The target is photosystem reaction center subunit H from Bradyrhizobium.

Target sequence: MPSAKRRGAKILQEYAAAQSELIGKTVVLTDGKAGTVENVWLDELHGLRISIEGHDGRWPVSTIKLVGN

Starting antibody Fv, numbered sequentially along each chain (H: marks heavy, L: light, and target residues have no prefix): VH: QVQLQESGPGLVEPSGTLSLTCAVSGGSMRPNALYTWVRQTPGTGLEWIGEIKLDGSSNYNPSLKSRVTISVDKSKNQFSLKLSSVIAADTAAYYCARRMPNNTFFAYWGQGTLVTVSS VL: DIQMTQSPSSLSASVGDRVSITCRASQNIDIYLNWYQQKPGKAPKLLINAAGYLMSGVPSRVSGSGSGTDFTLTISSLQSEDFATYYCQQNSESSATFGQGTKVEIK

Structure prediction before any mutation:
């Protein structure tokens, strides 16, 4: 198994990359919900999730169907 | 689209109180967001003043903490800055901005407003 | 209280030049260092999140590197739109501190 330090660095890289790629972008989710990504969250139990401006809740990044401007 | 806009008097007398409001539009203020004031002079560059969440919890730049109060009014979708006992060195462009917690960045900025401390 | 020291305070360069700007934190901030570009009369624009992660729309000639206390912003082939002032900025839950800025001017 990778060392805890190497695993932690990889997790931070994925999180930072998702923040840079998604925050401020318009997305459409698999349930049809659309909006501007407010933030990307790292949940220990659920992995990377997004919140959307004006909406309560956080959705897994895997539910993103389309990423727009 | 979330937008921020500063407003307030552009001129303040020495020893008076600088008072600015940031109006948030394009969406309601967010419970986890950090609503922030930053100022800038040619000599000092950008300087973080402090920030507040909707629950009223706030953090201030230690060098300004004794003179600064940041407040939030959720019903008006606004937050504000008061800086007391101003001096000439407080002359600056003042920006409002928003960042999210968990080591993020300022994604949204106001256009800035110049405040001059002068008699 | 985390202090950010940025160098140089200004530099002169020509289109096509490679330029580098450094930022040093007074204590370890892991990768939590951002880079902003600011043009006169405008709000700062975020270029790089978390030391090296480019924001959407930022050209690939811009790059960032570093971790811990020492960070570098590099523009590999300077273009006319890159003449601006650049700021580094640390993030934490309790504060956000900027470097003093680097003005990049046309030679």
């Amino acid at each position: 198994m990778p060392s805890a330090k190497r695993r932690g660095a990889k997790i931070l890289q994925e999180y930072a990359a998702a923040q840079s790629e998604l925050i401020g972008k318009t997305v459409v989710l698999t349930d049809g919900k659309a909006g501007t990504v407010e933030n990307v969250w790292l949940d220990e139990l659920h992995g990377l999730r997004i919140s959307i401006e004006g909406h309560d809740g956080r959705w897994p990044v895997s539910t993103i169907k389309l990423v727009g401007n | 689209q979330v937008q921020l806009q500063e407003s307030g008097p552009g001129l303040v007398e020495p020893s008076g109180t600088l008072s600015l409001t940031c109006a948030v539009s394009g969406g309601s203020m967010r419970p986890n967001a950090l609503y922030t004031w930053v100022r800038q002079t040619p000599g000092t560059g950008l300087e973080w003043i402090g920030e507040i969440k909707l629950d009223g919890s706030s953090n201030y730049n230690p060098s300004l903490k004794s003179r600064v109060t940041i407040s939030v009014d959720k019903s008006k979708n606004q937050f504000s800055l008061k800086l007391s006992s101003v001096i000439a060195a407080d002359t600056a462009a003042y920006y409002c901005a928003r960042r999210m917690p968990n080591n993020t960045f300022f994604a949204y900025w106001g256009q800035g407003t110049l405040v001059t401390v002068s008699s | 209280d985390i202090q950010m020291t940025q160098s140089p305070s200004s530099l002169s360069a020509s289109v096509g030049d490679r330029v580098s700007i450094t930022c040093r934190a007074s204590q370890n901030i892991d990768i939590y260092l951002n880079w902003y570009q600011q043009k006169p009369g405008k709000a700062p624009k975020l270029l790089i999140n978390a030391a090296g992660y480019l924001m959407s729309g930022v050209p690939s000639r811009v790059s960032g590197s570093g971790s811990g206390t020492d960070f570098t912003l590099t523009i590999s082939s300077l273009q006319s739109e890159d003449f601006a002032t650049y700021y580094c900025q640390q993030n934490s839950e309790s504060s956000a501190t900027f470097g003093q800025g680097t003005k990049v001017e046309i030679k």

All structures and outcomes here are computed predictions rather than measurements.

Are L:Ile31Pro and L:Ser56Leu something I'd regret ordering, binding-wise? L:Ile31, in CDR-L1, has no lasting target contact, while L:Ser56, in CDR-L2, hydrogen-bonds to Lys25.

Result: Probably; predicted binding gets much worse, and the mutant has no reliable docked position. Leucine's side chain cannot hydrogen-bond and proline may distort its loop, so either could be responsible.

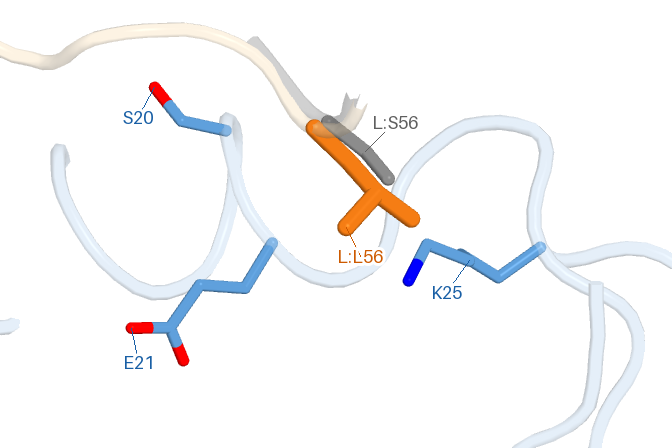
L:Ser56Leu overlaid on the baseline pose near Ser20, Glu21 and Lys25, with the old side chain gray, the new one orange and target residues blue. Each close-up shows one of several predicted models, with close polar atoms joined by dashes; a bond that most other predictions lack is treated as absent in the text.

What do H:Arg30Tyr, H:Arg98Lys and H:Pro101Met do to the strength of the complex? H:Arg30, in CDR-H1, lies against Glu38, forms a salt bridge with it and hydrogen-bonds to the His55 backbone. In CDR-H3, H:Arg98 pairs with Glu53 and H:Pro101 rests on Trp41.

Result: They are predicted to weaken it greatly, leaving the binding mode uncertain. Losing the positive charge beside Glu38 is a plausible cause, though all three replacements disturb contacts.

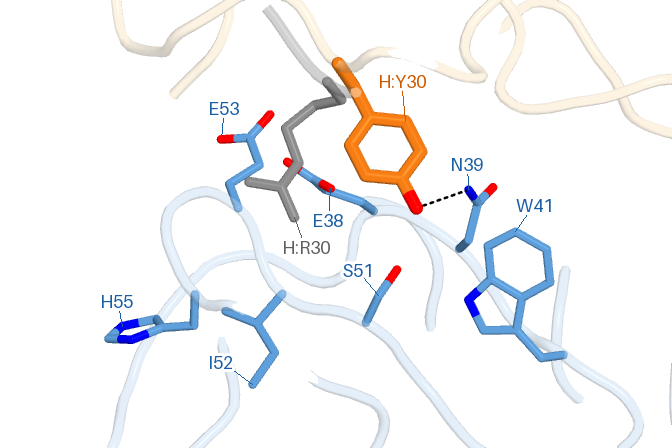
H:Arg30Tyr with Glu38, Glu53 and His55.

What is the predicted consequence of H:Arg98Ser, L:Tyr32Arg and L:Tyr53Asp for target engagement? H:Arg98 makes the Glu53 salt bridge, and L:Tyr32 grazes Leu12. L:Tyr53, in CDR-L2, covers Gln13, Ala16 and Ala17 on the target's helix, and its backbone hydrogen-bonds to Ser20.

Result: Probably much weaker engagement, with no dependable pose. Serine cannot replace the salt bridge, and a small, charged aspartate seems a poor cover for alanines.

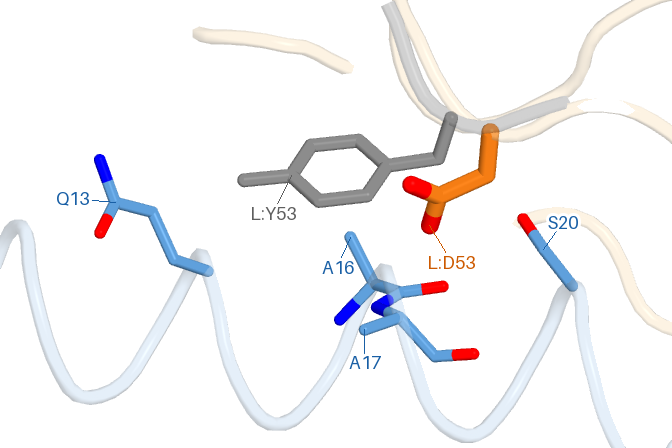
L:Tyr53Asp overlaid on the baseline pose beside Gln13, Ala16, Ala17 and Ser20.

Would I regret ordering L:Tyr53Asp with H:Tyr108Phe? L:Tyr53 covers the helix, whereas H:Tyr108, in CDR-H3, only brushes Gly24, Thr36 and Glu53.

Result: Probably; predicted binding falls sharply, and docking is again uncertain. Phenylalanine removes just a hydroxyl from a marginal contact, so suspicion falls on the aspartate, although it is never tested alone.

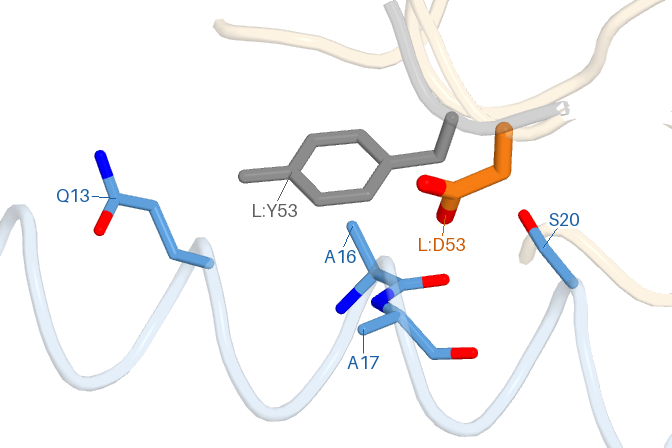
L:Tyr53Asp laid onto the baseline pose, with Gln13, Ala16, Ala17 and Ser20.

How do H:Met100Thr, L:Met55Leu and L:Ser56Gln affect the strength of the complex? H:Met100, in CDR-H3, stretches across Glu38, Asn39 and Trp41 on a target strand. L:Met55 leans on Ser20, and L:Ser56 bonds to Lys25.

Result: The model has them weakening it greatly and cannot place the mutant reliably. Threonine may be too short to span the strand, but the light-chain replacements could also contribute.

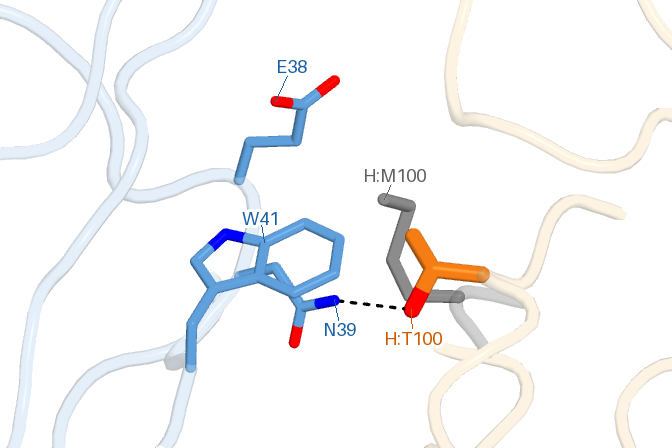
H:Met100Thr with Glu38, Asn39 and Trp41.

What should we predict for engagement with H:Pro101Phe, H:Asn102Gly and H:Ala107Pro, all in CDR-H3? H:Pro101 and H:Asn102 both lie against Trp41, and the asparagine hydrogen-bonds to Tyr15, Asn39 and the Val40 backbone. H:Ala107 just reaches Ile23.

Result: Probably stronger engagement, and this mutant becomes the baseline. H:Phe101 and H:Gly102 touch the target only lightly, but H:Pro107 settles against Ile23. Neighboring H:Asn103 gains hydrogen bonds to Gln19 and Asn39, and L:Ser56 bonds to Ser20 backbone to backbone. Glycine's flexibility and proline's rigidity may together reshape the loop, though no replacement can be credited individually.

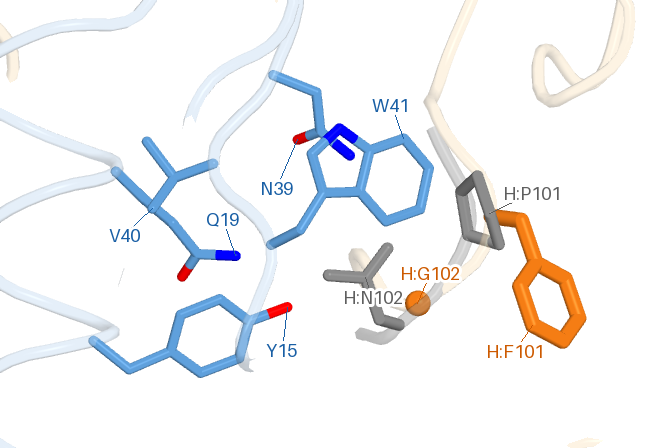
H:Asn102Gly and H:Pro101Phe with Tyr15, Gln19, Asn39, Val40 and Trp41.

Are H:Met100Ser and L:Met55Tyr an order I'd regret? These methionines contact the Glu38–Trp41 stretch and Ser20, respectively.

Result: Probably; modelled binding gets much worse. H:Ser100 bonds to the Glu38 backbone and touches Asn39 but misses Trp41, while L:Tyr55 bonds to the Ile23 backbone. H:Phe101 gains a backbone bond to Asn39, yet H:Asn103 and L:Asn49 lose Gln19, and H:Pro107 leaves Ile23. The new hydrogen bonds apparently do not repay the lost contacts.

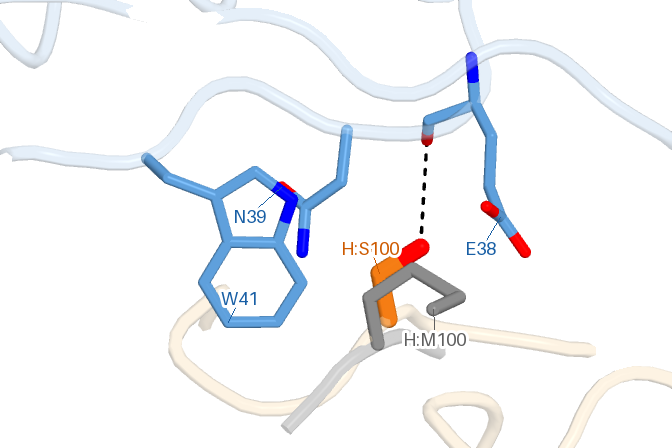
H:Met100Ser with Glu38, Asn39 and Trp41.

What do H:Asn32Asp, L:Tyr32Lys and L:Leu54Phe do to the complex's strength? H:Asn32, in CDR-H1, sits against Trp41. L:Tyr32 skims Leu12, and L:Leu54, in CDR-L2, skims Ser20.

Result: They weaken it greatly in the prediction, and no trustworthy pose emerges. New charges beside tryptophan and leucine could be costly, as could the bulk of phenylalanine, but the cause is unresolved.

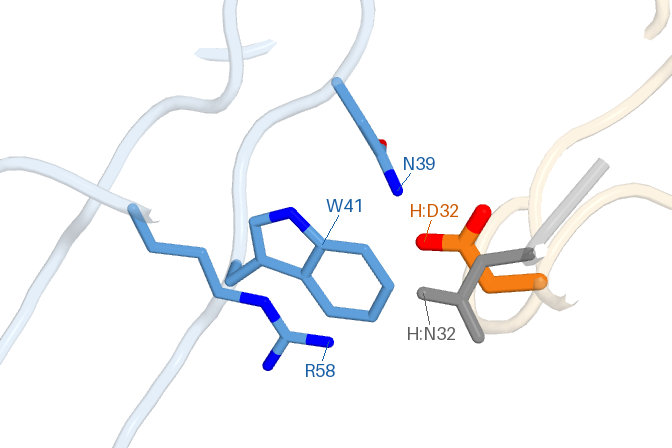
H:Asn32Asp with Asn39, Trp41 and Arg58.

What is the expected effect of L:Tyr32Ile and L:Met55Phe on engagement? The tyrosine has only its faint Leu12 contact, and the methionine rests on Ser20.

Result: Probably stronger engagement, so both join the baseline. L:Ile32 makes no lasting contact, and L:Phe55 keeps Ser20. H:Met100 loses its packing with Trp41, and L:Asn49 its bond to Ser20. These contacts do not explain the gain, though a rigid ring without tyrosine's hydroxyl may fit well at L:55.

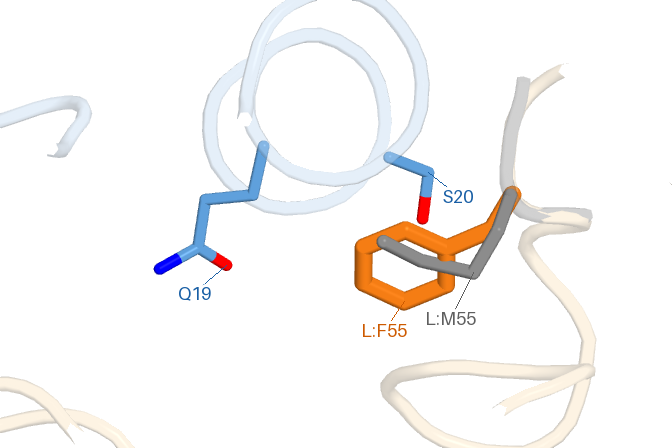
L:Met55Phe with Gln19 and Ser20.

Would I regret ordering H:Arg30Gln and H:Phe101Trp? H:Arg30 holds Glu38 and the His55 backbone and now also touches Gly54. H:Phe101 brushes Asn39 and Trp41.

Result: Probably; predicted binding is far poorer, with no convincing docked arrangement. Neutral glutamine cannot form the Glu38 salt bridge, and tryptophan may crowd the loop.

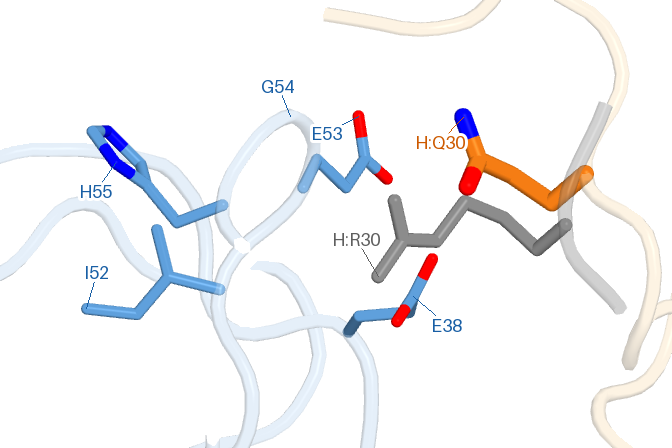
H:Arg30Gln with Glu38, Gly54 and His55.

What do H:Phe101Tyr and L:Tyr53Trp do to the strength of the complex? H:Phe101 lightly touches Asn39 and Trp41, while L:Tyr53 covers Gln13, Ala16 and Ala17.

Result: Nothing notable is predicted, and the baseline stays. H:Tyr101 remains a marginal contact. L:Trp53 preserves the helix packing and the backbone bond to Ser20, and adds a hydrogen bond to Gln13. Either broad aromatic face seems to suit this patch.

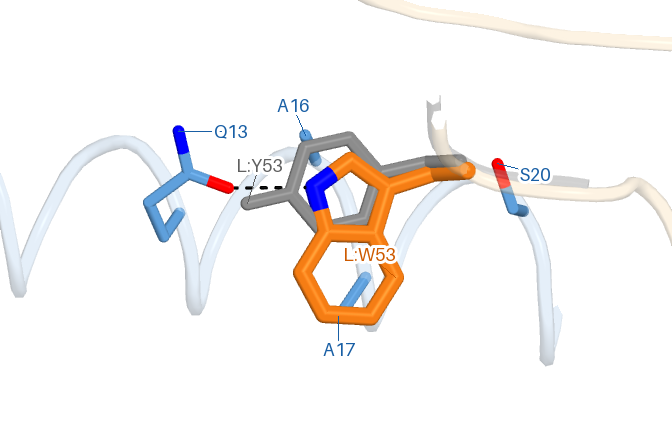
L:Tyr53Trp with Gln13, Ala16, Ala17 and Ser20.

What is the predicted consequence of H:Tyr108Ile and L:Tyr53Glu for engagement? The heavy-chain tyrosine grazes Gly24, Thr36 and Glu53, and the light-chain one lies along the helix.

Result: Probably much weaker engagement. H:Ile108 has no stable contact, and H:Arg30 slips off Gly54. L:Glu53 retains Ala16, Ala17 and the backbone bond to Ser20 but loses Gln13. As with aspartate, holding a charge against alanines is likely to be costly.

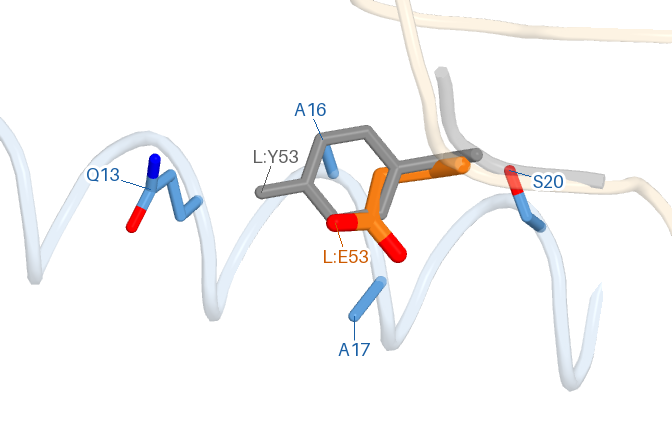
L:Tyr53Glu with Gln13, Ala16, Ala17 and Ser20.

Are H:Asn103Glu and L:Tyr53Arg something I'd regret ordering? H:Asn103 hydrogen-bonds to Gln19 and Asn39, and L:Tyr53 supplies the ring over the helix.

Result: Probably; computed binding gets much worse, and the pose is unreliable. Positive charge may suit L:53 no better than negative, though glutamate at H:103 also adds length and gives up asparagine's hydrogen-bond donor.

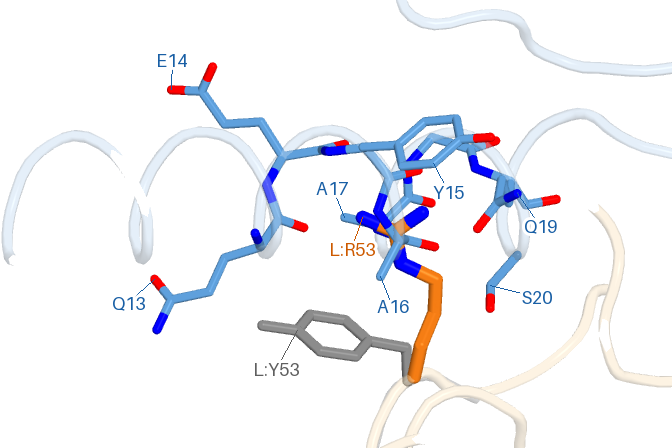
L:Tyr53Arg overlaid on the baseline pose along the target from Gln13 to Ser20.

How do H:Asn32Ser and H:Asn103Thr change the strength of the complex? H:Asn32 contacts Trp41, and H:Asn103 bridges Gln19 and Asn39.

Result: Little change is predicted, so neither is kept. H:Ser32 still contacts Trp41. H:Thr103 only brushes Gln19, Ile23 and Asn39, but the backbones of H:Phe101 and H:Gly102 gain bonds to Asn39 and Tyr15, respectively, which may compensate.

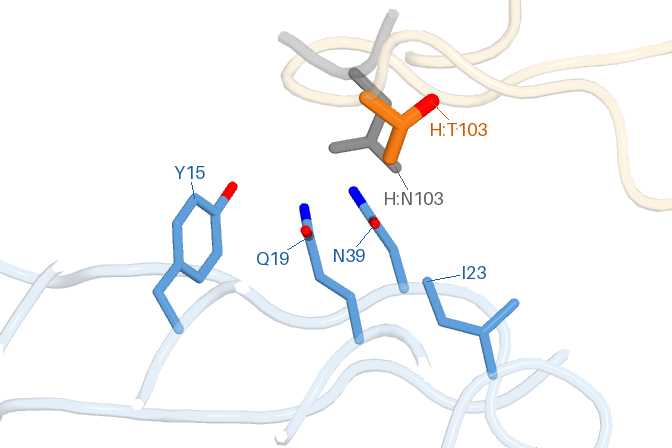
H:Asn103Thr with Tyr15, Gln19, Ile23 and Asn39.

What should we expect of H:Arg30His and L:Leu54Ala for engagement? H:Arg30 links Glu38 with Gly54 and His55, while L:Leu54 has only a glancing contact with Ser20.

Result: Probably much weaker engagement in the model, even though H:Met100 regains Trp41. L:Ala54 still grazes Ser20. H:His30 touches and hydrogen-bonds to Glu38, but the salt bridge and the Gly54 and His55 contacts disappear. Together with the tyrosine and glutamine mutants, this suggests that arginine's charge and reach matter.

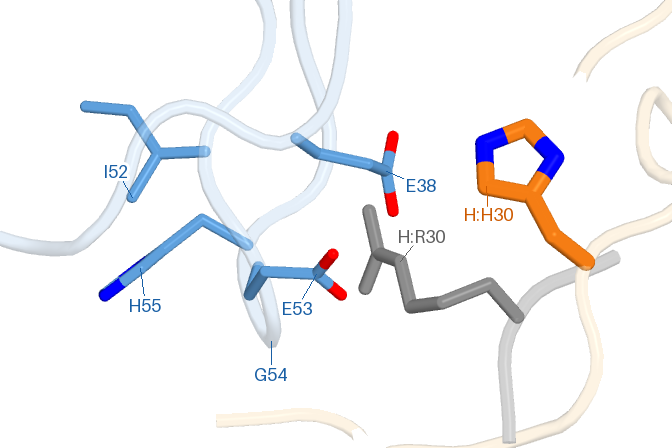
H:Arg30His with Glu38, Gly54 and His55.

Would I regret ordering H:Phe101Pro and L:Leu54Val? Both current residues make faint contacts, H:Phe101 with Asn39 and Trp41, and L:Leu54 with Ser20.

Result: No, predicted binding improves, and both enter the baseline. The restored H:Pro101 rests on Trp41 and bonds to Asn39 through its backbone, while L:Val54 still just skims Ser20. H:Met100 recovers Trp41, H:Gly102's backbone takes over from H:Asn103 in bonding to Gln19, and H:Arg30 loses Gly54. Proline's ring plausibly fits the tryptophan better, so the earlier gain may have come despite phenylalanine, but valine's share is unknown.

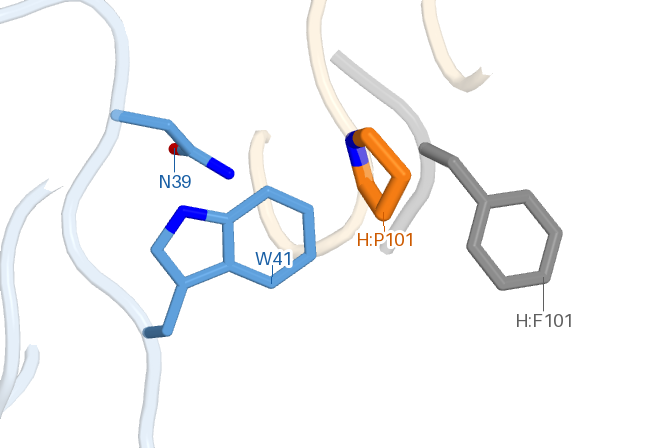
H:Phe101Pro with Asn39 and Trp41.

That mutant is the best design overall, with a confidently modelled interface and far better predicted binding than the start. It carries H:Asn102Gly, H:Ala107Pro, L:Tyr32Ile, L:Leu54Val and L:Met55Phe.

Final sequence: VH: QVQLQESGPGLVEPSGTLSLTCAVSGGSMRPNALYTWVRQTPGTGLEWIGEIKLDGSSNYNPSLKSRVTISVDKSKNQFSLKLSSVIAADTAAYYCARRMPGNTFFPYWGQGTLVTVSS VL: DIQMTQSPSSLSASVGDRVSITCRASQNIDIILNWYQQKPGKAPKLLINAAGYVFSGVPSRVSGSGSGTDFTLTISSLQSEDFATYYCQQNSESSATFGQGTKVEIK

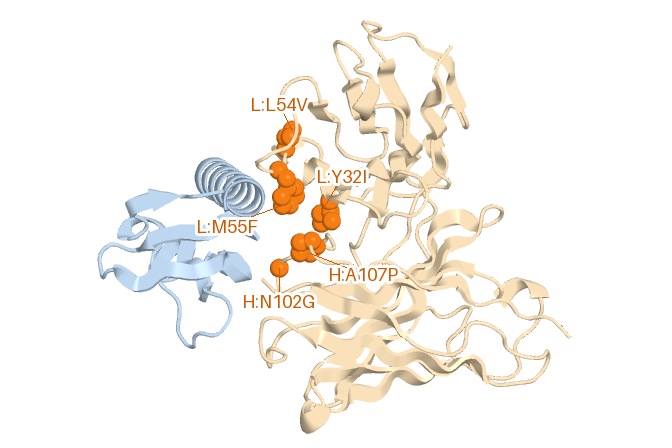
The final complex, with the target pale blue, the binder pale orange and side chains that differ from the start as orange spheres.

So what does this target want? With the caveat that every mutant combines replacements, the predictions favor arginines at H:30 and H:98, paired with Glu38 and Glu53. Along the Glu38–Trp41 strand, they favor a long, nonpolar methionine at H:100, then proline against Trp41, a flexible glycine whose backbone reaches Gln19, and a small, neutral polar residue at H:103 beside Asn39. H:Phe105, never varied, adds packing against Gln19 and Ile23.

On the helix, they favor tyrosine or tryptophan at L:53 over Gln13, Ala16 and Ala17, phenylalanine at L:55 against Ser20, and serine at L:56 beside Ser20 and Lys25. The unchanged framework residue L:Asn49 supplies hydrogen bonds to Gln19 and the Ala16 backbone.

The predictions argue against replacing either arginine, shortening H:100 to serine or threonine, or putting a charge of either sign at L:53. They also discourage trading broad packing or a salt bridge for an extra hydrogen bond.